Q: The target is the circadian clock protein KaiB from Alphaproteobacteria: MTDSVERPRRVLRLYVAGHNAAAQRARENRLRLLAASHAIAEIEVVDVLEQPGLAEAAGILATPTLSDETRHPPRRIVGDLSDHARVLSFLAIRSEEEKR

The starting minibinder is: MKKKIKKYEKLFFKELRKYLKETDGGSDEEIEEILKDKDNQKFIKKIAKNSKKLLKKPGINPDMLKDLQNFYKSLEN

Structure prediction before any mutation:
Amino acid sequence: MTDSVERPRRVLRLYVAGHNAAAQRARENRLRLLAASHAIAEIEVVDVLEQPGLAEAAGILATPTLSDETRHPPRRIVGDLSDHARVLSFLAIRSEEEKR
Amino acid sequence: MKKKIKKYEKLFFKELRKYLKETDGGSDEEIEEILKDKDNQKFIKKIAKNSKKLLKKPGINPDMLKDLQNFYKSLEN
Repeated sequence: MTDSVERPRRVLRLYVAGHNAAAQRARENRLRLLAASHAIAEIEVVDVLEQPGLAEAAGILATPTLSDETRHPPRRIVGDLSDHARVLSFLAIRSEEEKR
Repeated sequence: MKKKIKKYEKLFFKELRKYLKETDGGSDEEIEEILKDKDNQKFIKKIAKNSKKLLKKPGINPDMLKDLQNFYKSLEN
């Protein structure tokens, strides 16, 4: 849909370490975020235990971490994503057209 | 190894906290909880011990980190 000139969707990455409790909560909250916001097209899950090179290349220092690599610089949120409003606000789903 | 390394670890985690606040969107409280979590500290130390990219991150003091890496590697022997 091209109703807006803003970025209409985001593809994000969620870095987790296997399936421990924090990783499980983050995976569950990933589904809730996708259901709660049409601005997020996809949240790709990267297991750092299976793909440690991706985590190191991205500079991830803690898990779980949600990352928007489309930004300059990348924006990241550490934690299990339980506060959905904060997650959406930090990712600046709204336009920043007023910034200099 | 005791006083110097504890001081360097404290400084490293202080610098890491600043780095995460600049690049990661957690609240100050969440970042502190993650950095004090023992499992995350083990993960962070494992990455720090061997990561060449961490030595290049802006905002993190590479000389201090090299000293910590050498200390951590000495514990393996």

A: All structures and binding changes discussed here are computed predictions, not laboratory measurements.

Q: The first design changes the binder's L to V at position 16 and G to L at position 26. What happens?

A: L16, in helix 1, rests against target L61, while G26, in a loop, only grazes target V78 and R86. The design comes out ahead in the prediction and becomes the parent for further edits. V16 keeps its contact, and L26 settles onto V78, plausibly covering a nonpolar surface that glycine cannot. Binder D24 also gains a salt bridge with target R76, and binder D39 reaches target A17 and N20, though binder L54 leaves L61. Neither edit can take sole credit.

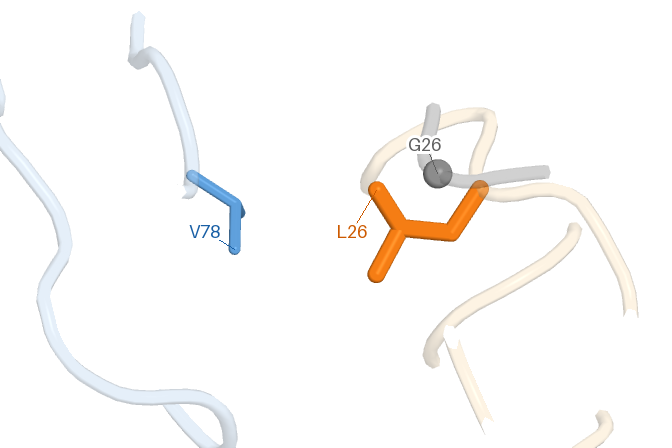
G to L at position 26 near target V78, with the binders overlaid, the old side chain gray, the new one orange and the target blue. In every panel, a dashed line is a polar contact in that particular model; the text counts only contacts that most of the models share.

Q: What about D to W at position 24 and F to M at position 43?

A: D24 pairs with target R76 and touches V78. F43, in helix 3, nestles among target V48, P52, A55, I60, L61 and T63. Predicted binding is greatly reduced, with no reliable placement of the binder. Losing both a charge pair and a well-packed ring is a likely cause.

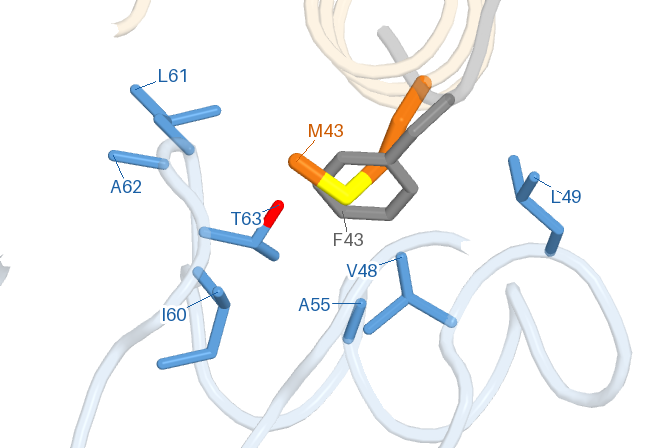
F to M at position 43, among target V48, A55, I60 and L61.

Q: And T to Y at position 23 with N to L at position 40?

A: T23 brushes target R76, and N40, in helix 3, hydrogen-bonds to target T63, including its backbone. This design falls far behind in the prediction, and its contacts are uncertain. Leucine's side chain cannot make those hydrogen bonds, which may matter, as may tyrosine's bulk.

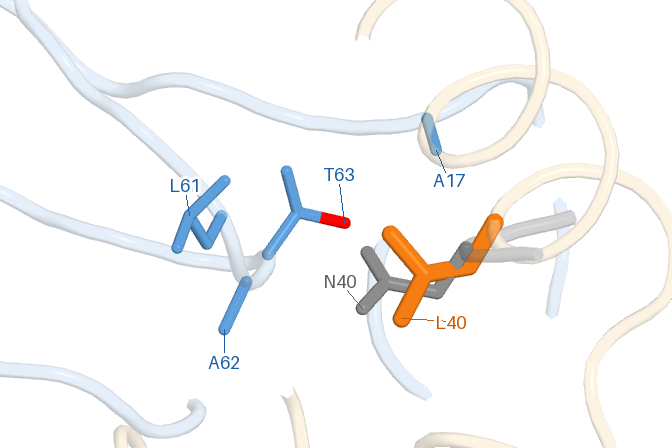
N to L at position 40, beside target A17, A62 and T63.

Q: How do D to T at position 37, K to I at position 42 and I to F at position 44 fare?

A: Loop residue D37 hydrogen-bonds to target N20. In helix 3, K42 lies against target L49 and I44 skims target L61. The combination is expected to reduce affinity sharply. No dependable pose emerges, so a lost hydrogen bond or crowding by the new ring is only a guess.

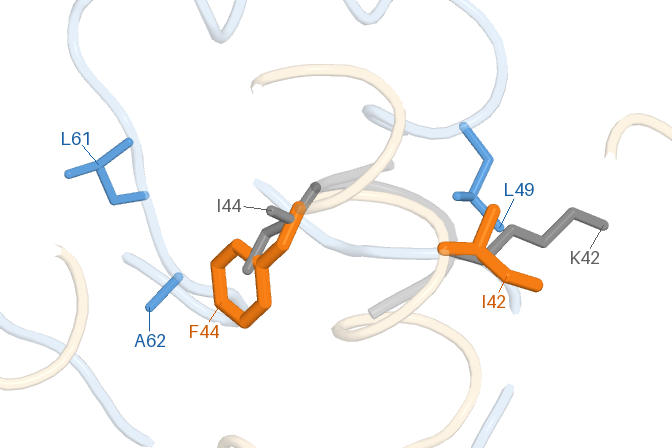
I to F at position 44 and K to I at position 42, with target L49, L61 and A62.

Q: Suppose the edits are D to L at position 39 and K to F at position 42?

A: D39 touches target A17 and L49 and hydrogen-bonds to N20, while K42 also meets L49. Predicted binding drops steeply, leaving the arrangement unresolved. Two large nonpolar side chains together may fit this partly polar patch poorly.

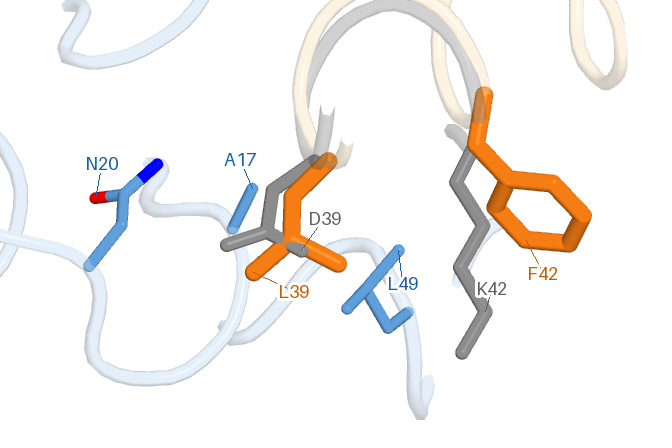
D to L at position 39 and K to F at position 42, near target A17, N20 and L49.

Q: What comes of L to M at position 20 and F to I at position 43?

A: L20, in helix 1, covers target L61 and A62, and F43 fills the pocket between target V48 and L61. The design lands far behind the parent in the prediction, without a trustworthy pose. Both replacements remain hydrophobic, which suggests that shape matters too.

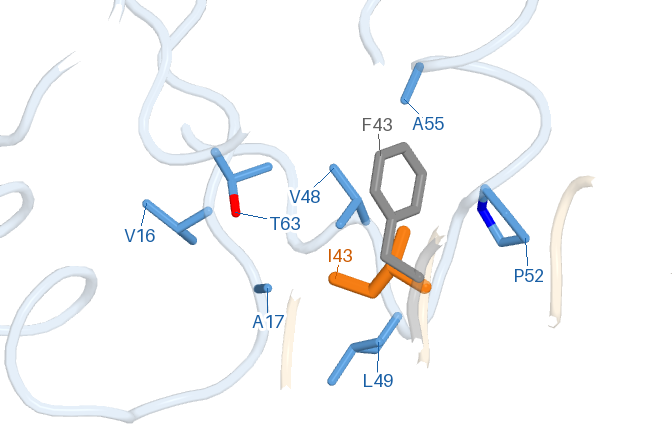
F to I at position 43, overlaid on the parent's pose, with target V48, P52, A55 and T63.

Q: Consider V to F at position 16, Y to W at position 19 and L to N at position 54.

A: V16 and Y19 both lean on target L61, and Y19 hydrogen-bonds to the backbone of target G59. L54 just reaches target E56. A large loss of affinity is predicted, and the new contacts cannot be read. Bigger rings might crowd L61, and tryptophan lacks tyrosine's hydroxyl.

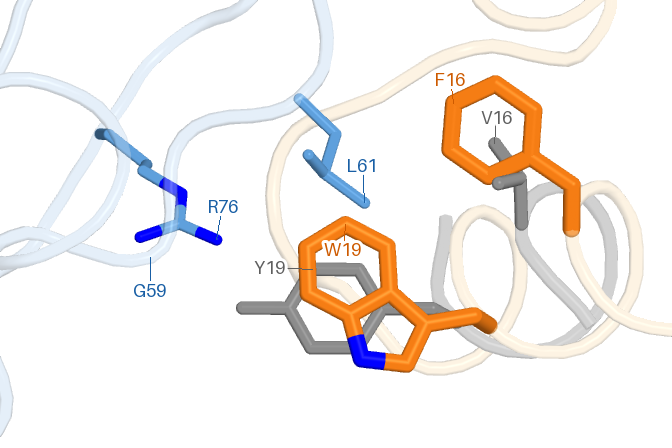
Y to W at position 19 and V to F at position 16, overlaid on the parent's pose, near target G59, L61 and R76.

Q: What if F to I at position 43 comes with L to F at position 55?

A: F43 occupies its pocket, whereas binder L55 has no lasting contact with KaiB. Predicted binding is again much reduced, with no settled pose. The shorter, branched isoleucine probably cannot fill the space of a flat ring.

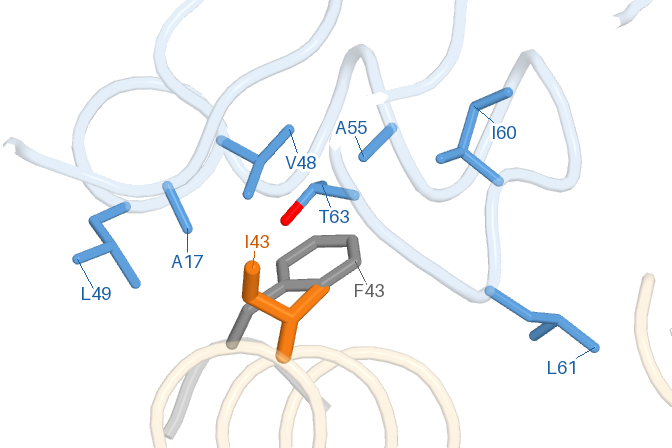
F to I at position 43, surrounded by target V48, A55, I60 and L61.

Q: And F to I at position 43 with D to I at position 63?

A: Unlike the pocket residue F43, binder D63, in helix 4, makes no consistent target contact. This design also trails badly in the prediction and cannot be placed reliably. The recurring isoleucine at 43 is the natural suspect, although it is not tested alone.

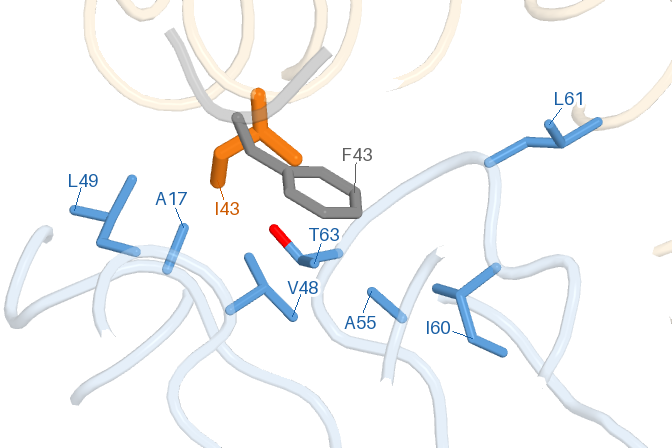
F to I at position 43, facing target V48, I60, L61 and T63.

Q: How about L to F at position 26 and F to W at position 43?

A: L26 sits on target V78, and F43 in the pocket beside target I60. These edits are expected to reduce affinity greatly, and the binder's position is unclear. Tryptophan may be too large for the pocket, though the ring at 26 could also contribute.

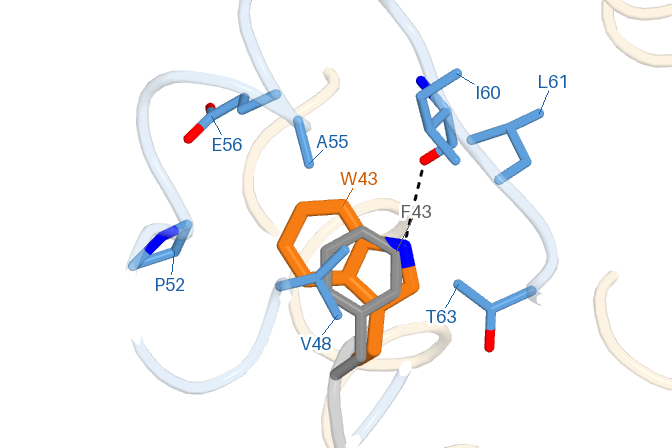
F to W at position 43, among target V48, P52, A55, I60 and L61.

Q: What follows from D to G at position 24, I to F at position 34 and L to Q at position 55?

A: D24 engages target R76 and V78, I34 in helix 2 touches target A62, and L55 has no regular partner on KaiB. Predicted binding is reduced, though less severely than in the preceding design. The pose is uncertain, but glycine's inability to form the salt bridge is one possible reason.

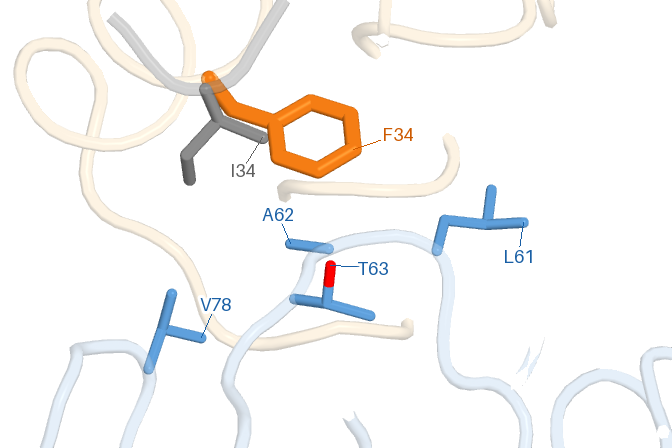
I to F at position 34, overlaid on the parent's pose, near target A62, T63 and V78.

Q: Take L to F at position 26, F to M at position 43 and K to G at position 53.

A: L26 covers target V78, F43 holds the pocket, and K53 lightly touches target E56. The prediction puts this design far behind, with no clear binding arrangement. Flexible methionine may replace the ring poorly, and glycine could loosen helix 3.

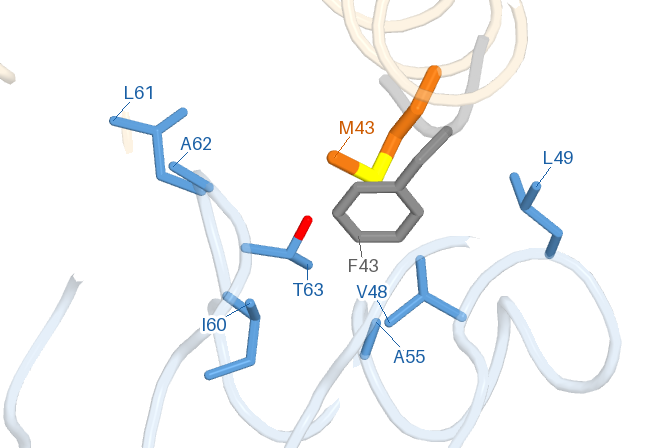
F to M at position 43, with target V48, A55, I60 and L61.

Q: What about L to R at position 54 and D to F at position 67?

A: L54 makes only glancing contact with target E56, and D67, in helix 4, has no stable target contact. Predicted binding is improved, and this becomes the parent. R54 lies along E56 and forms a salt bridge with it, while F67 joins the packing around target L61. Binder N61 also reaches target A57 and G59, and binder M64 meets E56. Charge pairing and extra nonpolar cover may both help.

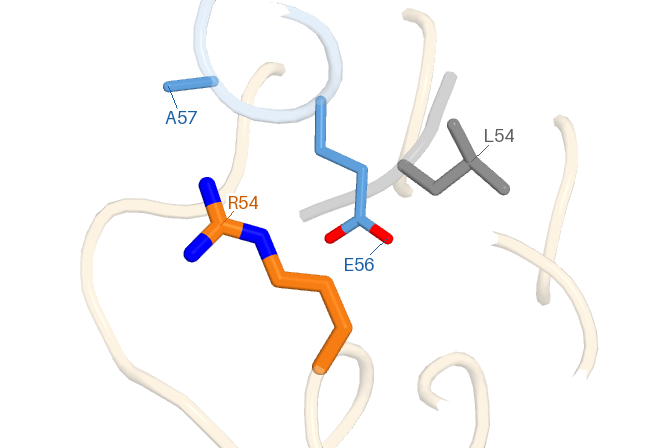
L to R at position 54, with the binders overlaid, beside target E56 and A57.

Q: And I to S at position 34, D to S at position 39 and K to L at position 42?

A: In this parent, I34 merely skims target A62, T63, V78 and G79. D39 touches target A17 and L49 and hydrogen-bonds to N20, and K42 rests on L49. The edits are expected to enhance affinity, so all three carry forward. S34 grazes A62, S39 keeps only A17, and L42 lies against L49. Binder L20 gains contact with target L61, and binder P62 with target P73, while a little packing is lost elsewhere. Leucine may suit nonpolar L49 better than lysine does, but the contacts do not clearly explain the gain.

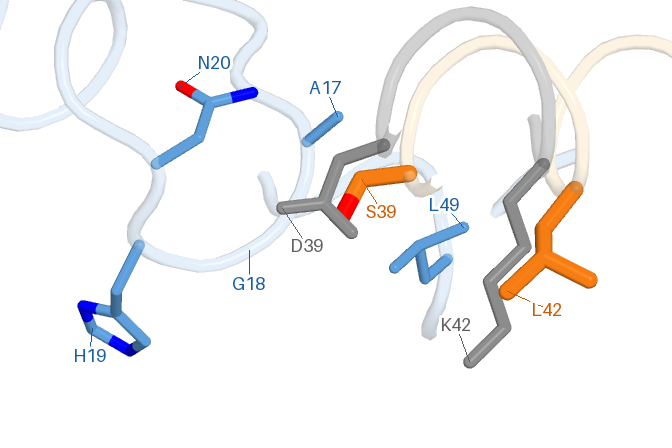
D to S at position 39 and K to L at position 42, near target A17, N20 and L49.

Q: How does I to N at position 47 do alongside P to L at position 62?

A: I47, in helix 3, presses against target E56 and L61, and P62, in helix 4, against target P73. Predicted binding is far weaker, and no convincing pose remains. Polar asparagine probably suits L61 poorly, and replacing proline may reshape the start of helix 4.

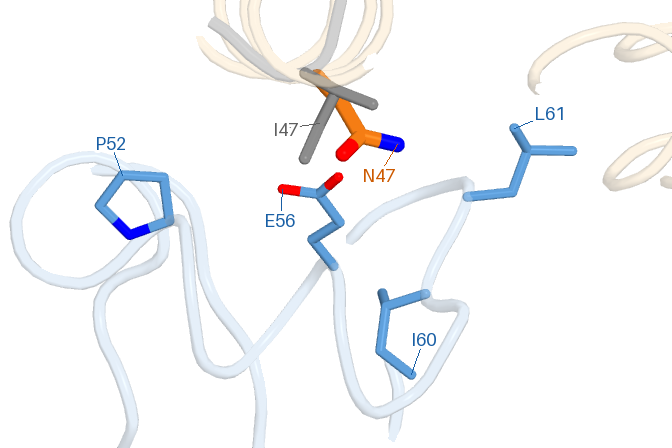
I to N at position 47, with target P52, E56, I60 and L61.

Q: What happens with Y to R at position 19 and L to G at position 20?

A: Y19 touches target L61 and hydrogen-bonds to target R76 and the G59 backbone. L20 covers target L61 and A62. The design comes out behind in the prediction. R19 keeps the G59 and L61 contacts but brings a positive charge near R76, while G20 holds no target contact. Repulsion and lost packing are both plausible causes.

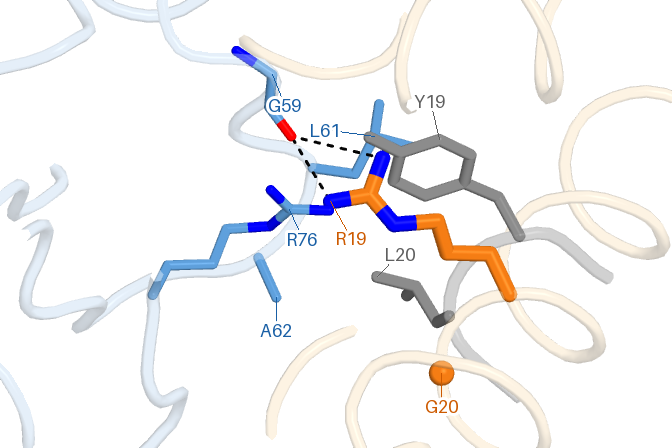
Y to R at position 19 and L to G at position 20, near target G59, L61, A62 and R76.

Q: Which design ranks best overall?

A: The one carrying V16, L26, S34, S39, L42, R54 and F67, which is far ahead of the start in the prediction: MKKKIKKYEKLFFKEVRKYLKETDGLSDEEIEESLKDKSNQLFIKKIAKNSKKRLKKPGINPDMLKFLQNFYKSLEN

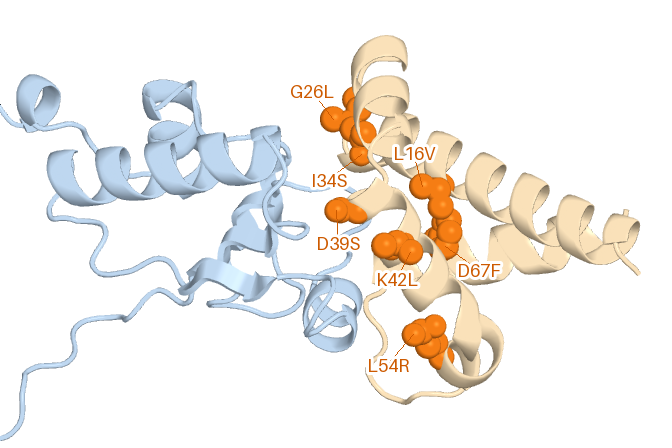
The whole final complex, with KaiB pale blue, the binder pale orange and side chains that differ from the start as orange spheres.

Q: So what does KaiB want from a binder?

A: The predictions favor nonpolar cover around target L61, supplied by binder V16, Y19, L20, F43, I47, M64 and F67, with F43 filling the neighboring pocket. Leucines at binder positions 26 and 42 cover target V78 and L49. Around this core they favor complementary charges, with binder D24 and D63 facing target R76 and binder R54 facing target E56. Binder Y19, D37 and N40 add hydrogen bonds to target G59, N20 and T63, respectively.

They disfavor designs that put methionine, isoleucine or tryptophan at 43, remove the acid at 24 or the amide at 40, strip packing from L61, or place a positive charge at 19 beside R76. Because every design combines edits, these preferences for individual positions remain inferences.